# Designing a minibinder against a Nocardioides DUF3060 protein

The target is a DUF3060 domain-containing protein from Nocardioides, and the sequence used may be just one domain of it. Its binding site is mostly β-strand, rich in valine, lysine and arginine.

Target sequence: MKTFRTLATAAAVAAATLVWTPSPASAATTVDCSTGPVTLRGSAETYTLTGACSTVTIKGSGLKVTLASAQRVTLRASNTIVKVRGNAGVVRVIGSTARLQVGRAKSLSIRGAGNQARLTRVPQVTVRGASNKVVVTKGRTRVKVVGAGNKVRVNRRA

Starting binder, 64 residues: DDDDDFDSDFRKDDEFFKEFSERMRELMERSGSPGAFVFMMPDNSVVIMNNGGELEFDVPPDDD

Here is the predicted structure of the unmutated complex.
């Protein structure tokens, strides 16, 4: 005959609910521009700049940088993404495989290979190097291209 | 979020340039040697392309 005994053993598995909470794929480092010029240097990092920036210098590789505005942006990097929501002032790109989106700039200068930029307005664009691409969506733009495989589109919308 | 919009804009730009370059390849080859070219598009945009040359061109705003 079967003898049946029930022993209730409570193995409490603590569900660590915080392990899988959705968060940004990479935590962005926040940098306050209001205290003066900013230099970002590194690899595979994400930065969010707050406030109105004066000079922003970005060096390295695999960076992602977002900012509201600046008076000057200099990028000396590869495989890097930069977004300036508003006015960027004078923008200079020296690198490869960079991608920039800018609201307005006073000027854009690109030197290198495989860079892409998209701006709403910029009076002057100079592209030097190989296989760089630029789109300007509005306004009057003077364009200079030097090298090979560079492509610039100006949509000329008001 | 912002990254999705950002990547989509650049992908659309890249697709435009690829399609445009393919359509214009024969014309650019017929025009002869390497150089710099300005194309006025039917949608009133201006495309500037170079293949071993230098060009400076002032693109005026659309008056419409």
């Amino acid at each position: 005959m079967k003898t049946f005994r029930t022993l209730a053993t409570a193995a409490a598995v603590a569900a660590a609910t915080l392990v899988w909470t959705p968060s940004p794929a990479s935590a962005a480092t926040t940098v306050d521009c209001s205290t003066g010029p900013v230099t970002l240097r590194g690899s595979a990092e994400t930065y969010t700049l707050t406030g109105a920036c004066s000079t922003v210098t970005i060096k390295g590789s695999g960076l992602k940088v977002t900012l509201a505005s600046a008076q000057r942006v200099t990028l000396r990097a590869s495989n890097t993404i930069v977004k300036v929501r508003g006015n960027a002032g004078v923008v200079r790109v020296i690198g490869s495989t960079a991608r920039l989106q800018v609201g307005r700039a006073k000027s854009l200068s690109i030197r290198g290979a495989g860079n892409q930029a998209r701006l709403t307005r910029v009076p002057q664009v100079t592209v030097r190097g190989a296989s760089n691409k630029v789109v300007v969506t509005k306004g009057r733009t003077r364009v200079k291209v030097v090298g090979a495989g560079n492509k610039v589109r100006v949509n000329r919308r008001a | 979020d912002d990254d999705d919009d950002f990547d989509s804009d650049f992908r659309k730009d890249d697709e435009f340039f690829k399609e445009f370059s393919e359509r214009m390849r024969e014309l650019m080859e017929r025009s002869g040697s390497p150089g710099a070219f300005v194309f006025m598009m039917p949608d009133n945009s201006v495309v500037i392309m170079n293949n071993g040359g230098e060009l400076e061109f002032d693109v005026p705003p659309d008056d419409d």

In the starting design, a binder helix lies across the target's strands, while a binder strand pairs with the stretch from T141 to R156. Residues cited below belong to the target if numbered 64 or higher, and otherwise to the binder.

All structures and binding effects here are computed, not measured. Each step mutates the incumbent, the best design so far, and is compared with it.

## 1. F10I+D58F

Helix residue F10 rests on target R99–Q101 and Q116–R118, and strand residue D58 forms salt bridges with R140 and R142. As a result of F10I+D58F, predicted affinity holds, and the incumbent stays. I10 reaches only Q116, while F58 lies against R142. The lost contacts do not explain why so little changes.

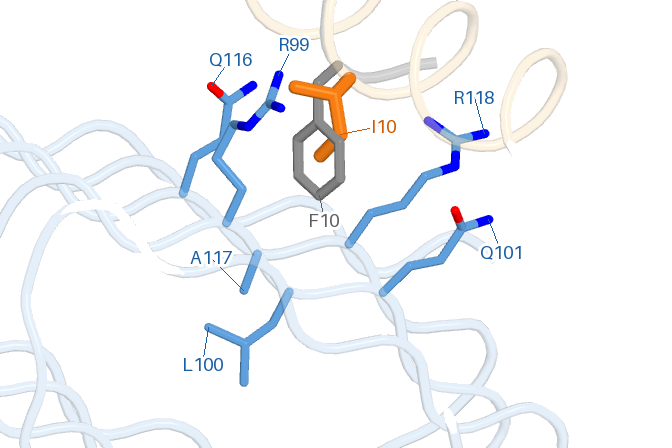
F10I beside target R99–Q101 and Q116–R118, with the old side chain gray, the new one orange and target residues blue. Dashes in these pictures mark polar contacts in a single prediction; the text counts only contacts that most of the models share.

## 2. F6L+V47Y

F6, in the helix, covers target I81, K83, R99 and Q101, and strand residue V47 leans on R153. F6L+V47Y is predicted to be unfavorable for binding and is dropped. L6 keeps only K83 and Q101, and Y47 touches K151 instead of R153. Leucine may cover too little surface, or tyrosine may be too bulky.

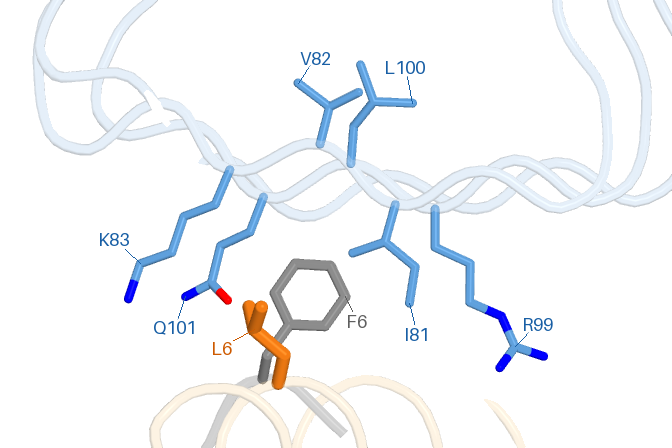
F6L with target I81–K83 and R99–Q101.

## 3. D3A+F10L

Loop residue D3 pairs with target K64, and F10 spans the patch from R99 to R118. With D3A+F10L, modelled binding stays where it was, so neither is kept. A3 only grazes K64, and L10 retains R99 and Q116. Position 10 again appears to tolerate a smaller hydrophobic side chain.

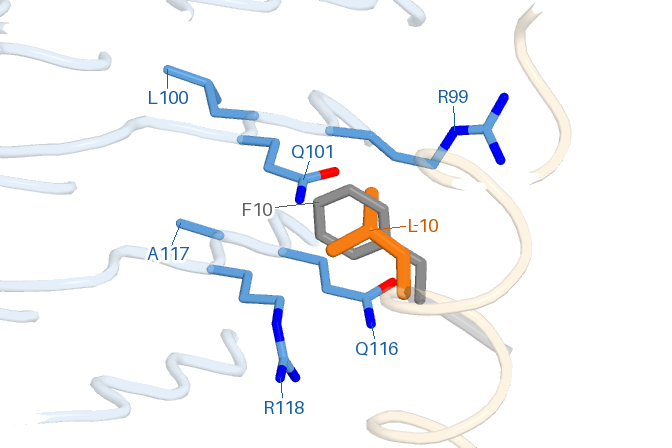
F10L with target R99–Q101 and Q116–R118.

## 4. D9T+D58E

Helix residue D9 sits against target R118, and D58 bridges R140 and R142. The predicted effect of D9T+D58E is neutral, leaving the incumbent in place. T9 still meets R118, and E58 keeps a salt bridge to R142, so both probably do much the same job as before.

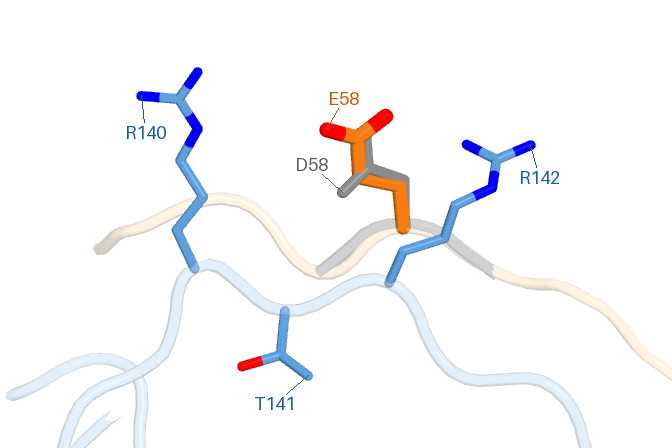
D58E with target R140–R142.

## 5. N51D+P61I

Strand residue N51 brushes target G147–G149. Loop residue P61 rests on G139 and R140, and its backbone hydrogen-bonds to R156. The N51D+P61I variant is predicted to bind about as well as the incumbent and is set aside. D51 remains peripheral, while I61 loses the hydrogen bond but covers the same loop, which may suffice.

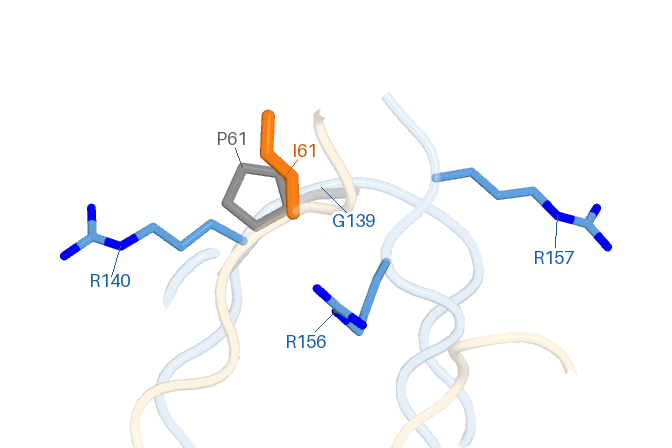
P61I with target G139, R140, R156 and R157.

## 6. N44T+M49S

On the binder strand, N44 hydrogen-bonds through its backbone to target R156, and M49 lies along K151. With N44T+M49S present, the binder's hold is expected to loosen, and the pair is discarded. T44 keeps its bond, but S49 hardly reaches K151. Losing methionine's contact with the lysine is a plausible cause, though it is not tested alone.

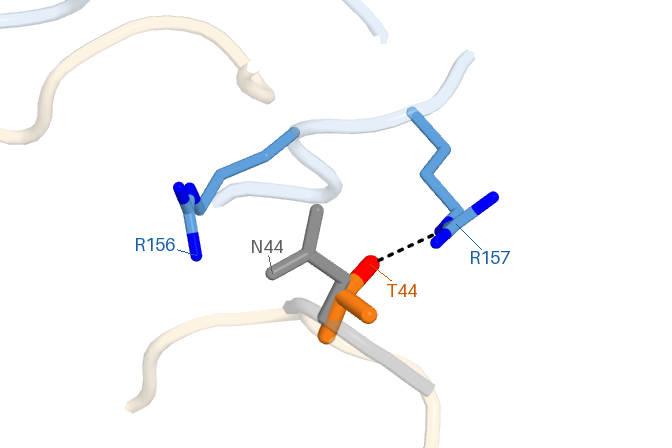
N44T with target R156 and R157.

## 7. D3A+D7G

D3 forms a salt bridge with target K64, while helix residue D7 only skims R99. After D3A+D7G, computed affinity is about the same, and the incumbent remains. Neither new residue makes steady contact, suggesting that the K64 salt bridge contributes little.

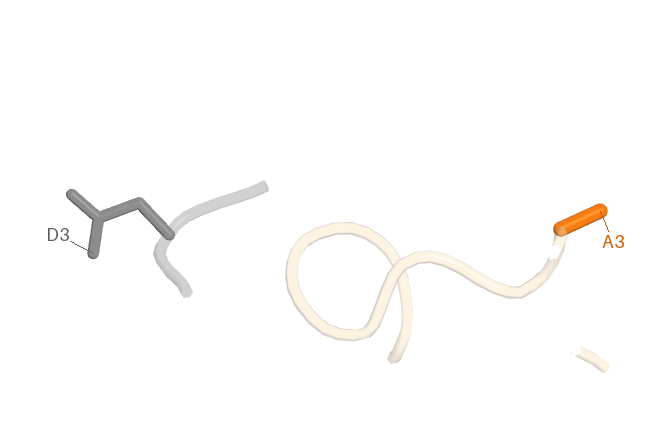
D3A, with the old binder laid onto the new pose and no target residue near enough to draw.

## 8. D3V+F16Y

D3 pairs with target K64, and helix residue F16 rests on R153. D3V+F16Y is predicted to be neutral for binding and is not kept. V3 has no lasting contact. Y16 stays on R153, presumably because either aromatic ring can lie against an arginine.

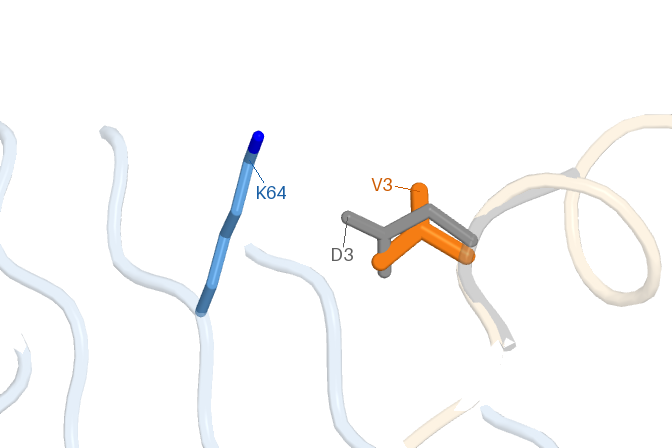
D3V with target K64.

## 9. F17H+V46I

Helix residue F17 nestles among target K133, V135 and K151–R153, and V46 pairs backbone to backbone with V154. When it comes to F17H+V46I, predicted binding gets much worse, and both are dropped. I46 preserves the pairing and adds contact with R156, but H17 reaches only K151. The smaller, more polar ring probably suits this pocket of valines and long basic side chains poorly, although V46I may contribute.

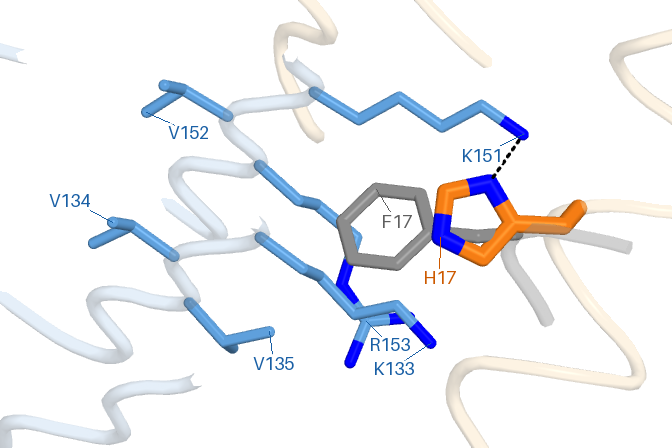
F17H with target K133–V135 and K151–R153.

## 10. K18R+E22K

Helix residues K18 and E22 have no steady contact with the target. The computed effect of K18R+E22K on binding is neutral, so the incumbent stands. The replacements also stay clear, which likely explains why the added positive charge is tolerated near a basic target.

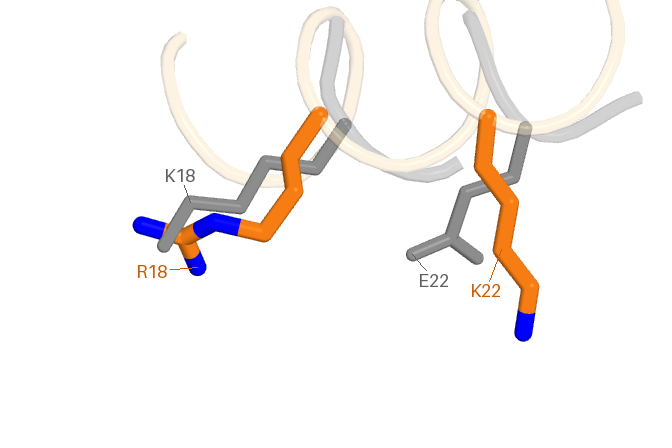
K18R+E22K, with no target residue close enough to show.

## 11. D3F+P61E

D3 pairs with target K64, while P61 touches G139 and R140 and bonds to R156. The D3F+P61E variant is predicted to bind better and becomes the incumbent. F3 lies on K64 and I81, and E61 rests against R140. The ring adds hydrophobic contact and the glutamate brings negative charge to an arginine-rich region, so either could account for the gain.

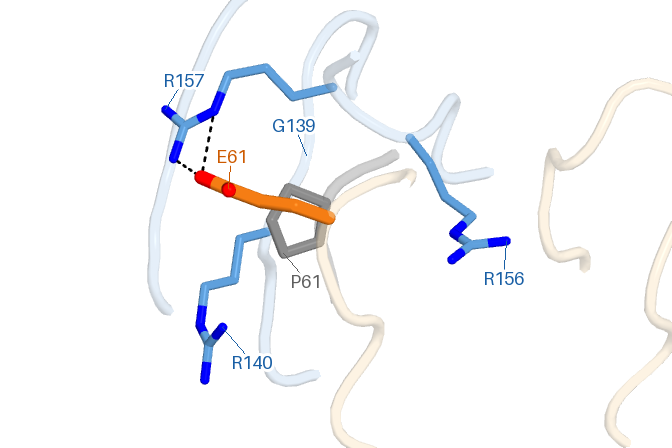
P61E with target G139, R140, R156 and R157.

## 12. F17Y+E54I

F17 fills the pocket around target V135 and V152. Strand residue E54 touches V146 and forms a salt bridge with K144. With F17Y+E54I, the binder's hold is predicted to loosen, and the pair is dropped. Y17 hydrogen-bonds to the backbone of V134 and R153 but loses V152, while I54 keeps only V146. The missing salt bridge or a poorer fit for the hydroxyl-bearing ring could be responsible.

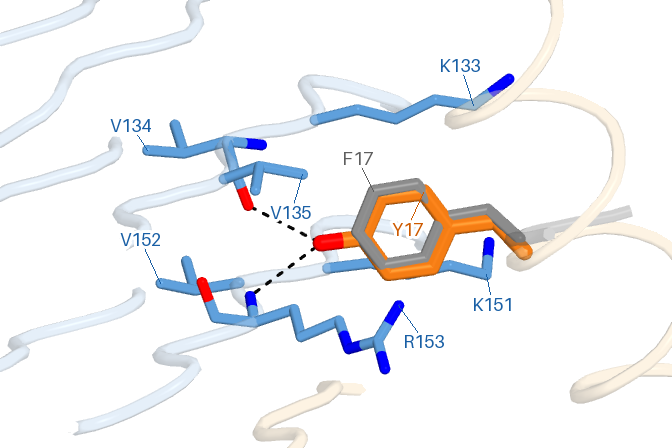
F17Y with target K133–V135 and K151–R153.

## 13. D9N+F57T

In the incumbent, D9 hydrogen-bonds to target Q101 and touches R118, and F57 pairs with the V143 backbone. As a result of D9N+F57T, predicted affinity increases, and both are carried forward. N9 and T57 keep those same contacts, so the cause is unclear. Threonine's preference for strands may help, as may new contacts elsewhere: F3 and D5 with K83, and V46 with R156.

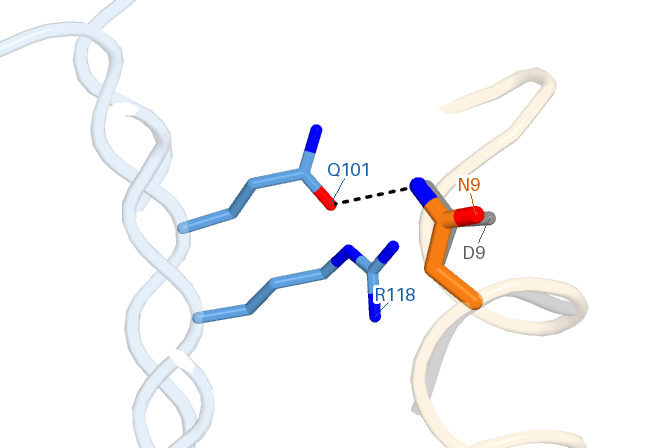
D9N with target Q101 and R118.

## 14. N50Q+N51Q

N50 rests on target V145 and hydrogen-bonds with G147, G149 and N150, a loop that N51 merely brushes. N50Q+N51Q is predicted to be strongly unfavorable and is discarded. Q50 still bonds to the loop and Q51 remains marginal, while binder I48 loses V145. Longer side chains may strain the local geometry, but the contacts do not explain so large a drop.

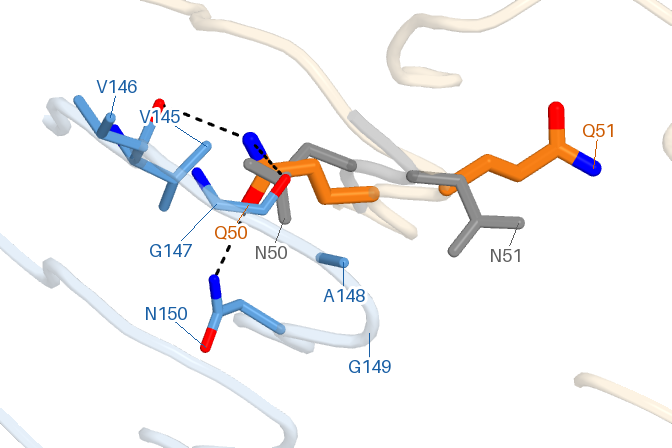
N50Q+N51Q with target V145–N150.

## 15. N51L+E61L

N51 skims target G147–G149, and E61 now lies against G139, R157 and A158. With N51L+E61L, modelled binding gets much worse, so the incumbent stays. L51 hardly touches the target, and L61 shifts to R140. Position 51 may need a short polar residue, since aspartate was tolerated and glutamine featured in another large loss. Removing the charge at 61 may also matter, though the earlier P61I variant did without it.

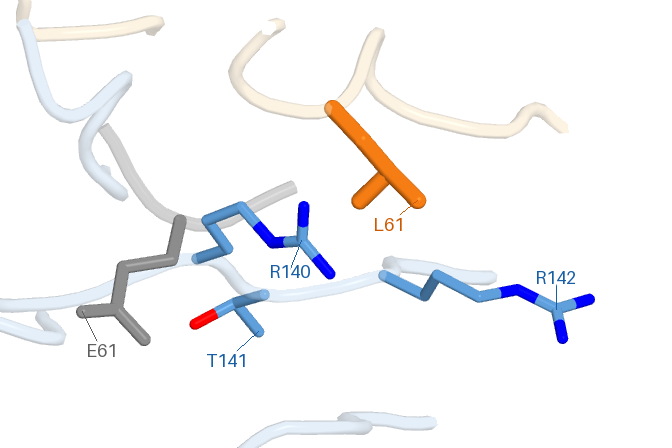
E61L with target R140–R142, the old binder laid onto the new pose.

## 16. F3K+G53R

F3 covers target T66, I81 and K83, and strand residue G53 grazes V145–G147. The predicted effect of F3K+G53R is neutral, and neither is adopted. K3 makes no steady contact, R53 stays marginal, and binder D2 and D5 lose their salt bridges. This suggests that the N-terminal contacts, including F3's, are dispensable.

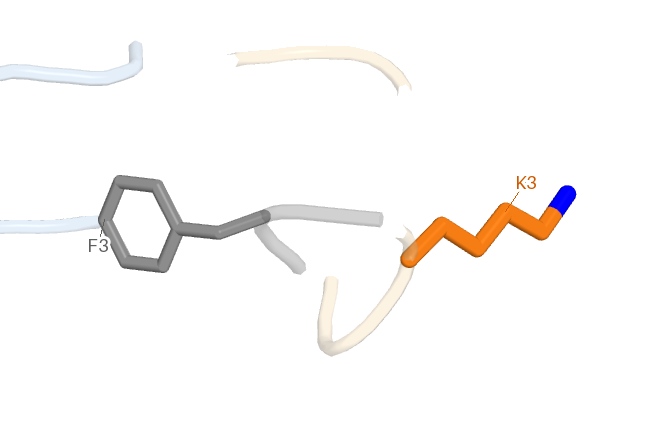
F3K, with the old binder laid onto the new pose and no target residue within drawing range.

## 17. V59E+E61Q

Strand residue V59 pairs with the target's T141 backbone and sits on V154 and R156, while E61 meets G139, R157 and A158. The V59E+E61Q variant is predicted to bind far worse and is dropped. E59 only brushes R142, and Q61 loses steady contact. Putting a charge against V154 probably peels away the strand's end, though E61Q may share the cost.

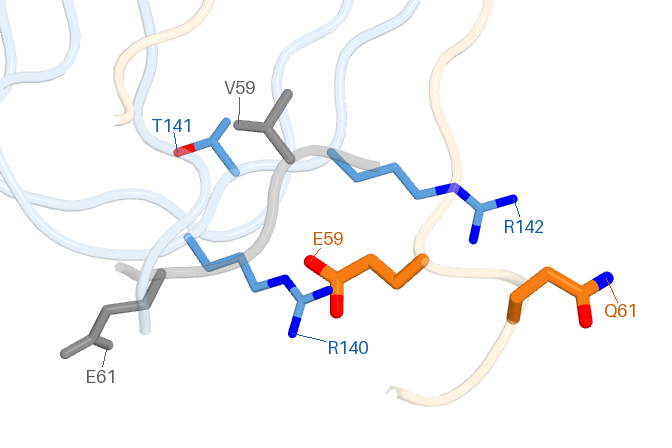
V59E+E61Q with target R140–R142, the old binder laid onto the new pose.

## 18. F16A+L55Y

F16 rests on target R153, and strand residue L55 pairs with the V145 backbone. With F16A+L55Y present, the binder's hold is expected to loosen sharply, and the incumbent is retained. A16 leaves the interface. Y55 keeps the pairing, but binder I48 loses V145. The missing ring, crowding by tyrosine, or both could explain the result.

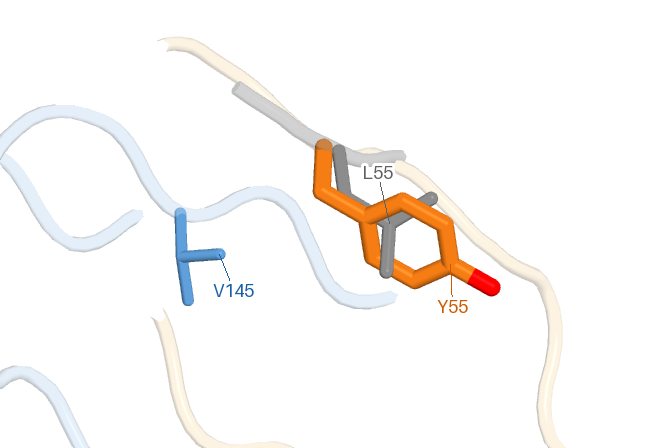
L55Y with target V145.

## 19. I48F+E61D

Strand residue I48 sits on target V143 and V145 and pairs with the V152 backbone, while E61 touches G139, R157 and A158. As a result of I48F+E61D, computed affinity falls steeply, and the pair is discarded. F48 trades V145 for V152, and D61 only grazes R140 and R156. The ring may be too large for this valine surface, or aspartate too short to replace glutamate.

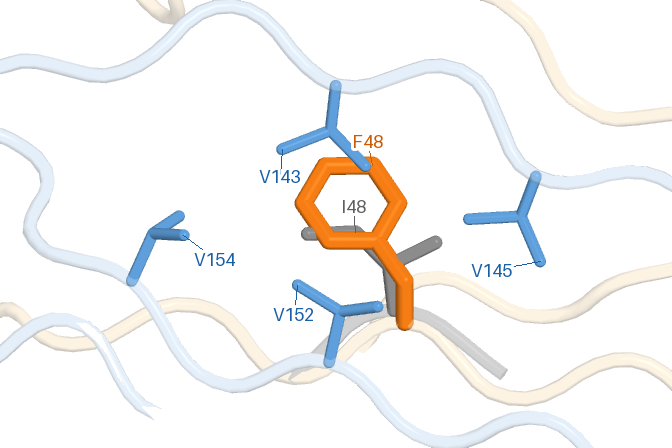
I48F with target V143, V145, V152 and V154.

## What the predictions favor

The best design is the incumbent from step 13, carrying D3F+D9N+F57T+P61E. It is predicted to bind better than the start, with a confidently modelled interface.

Final binder: DDFDDFDSNFRKDDEFFKEFSERMRELMERSGSPGAFVFMMPDNSVVIMNNGGELETDVPEDDD

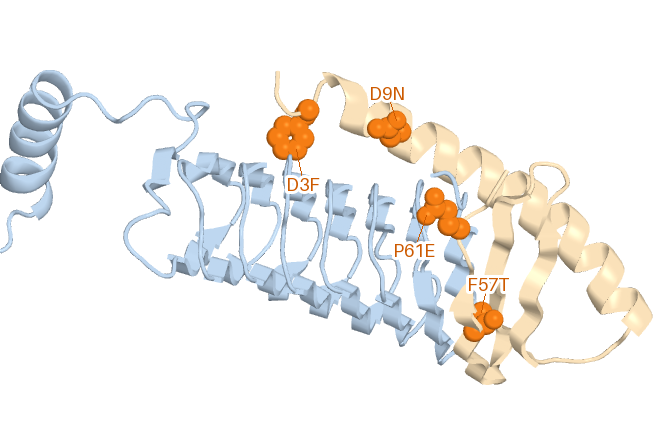
The final complex, target pale blue and binder pale orange, with side chains that differ from the start as orange spheres.

Mutations come in pairs throughout, so preferences at single positions are inferences. The predictions favor a binder strand that pairs with target T141–V154, with compact hydrophobic I48 and V59 against the valines and M49 along K151. Short polar residues suit positions 50 and 51, and threonine is accommodated at 57.

On the helix, they favor phenylalanine at 17 in the V135 and V152 pocket, an aromatic ring at 16 against R153, and F6 over I81 and R99. Around the basic rim, E54 and E61 are worth keeping. Positions 3, 10, 18, 22 and 58 appear more forgiving.

The changes to avoid are those seen in variants with weaker predicted binding: a polar ring at 17, smaller side chains at 6, 16 or 49, extra bulk at 47, 48, 50, 51 or 55, a charge at 59, and loss of the glutamate at 54 or 61.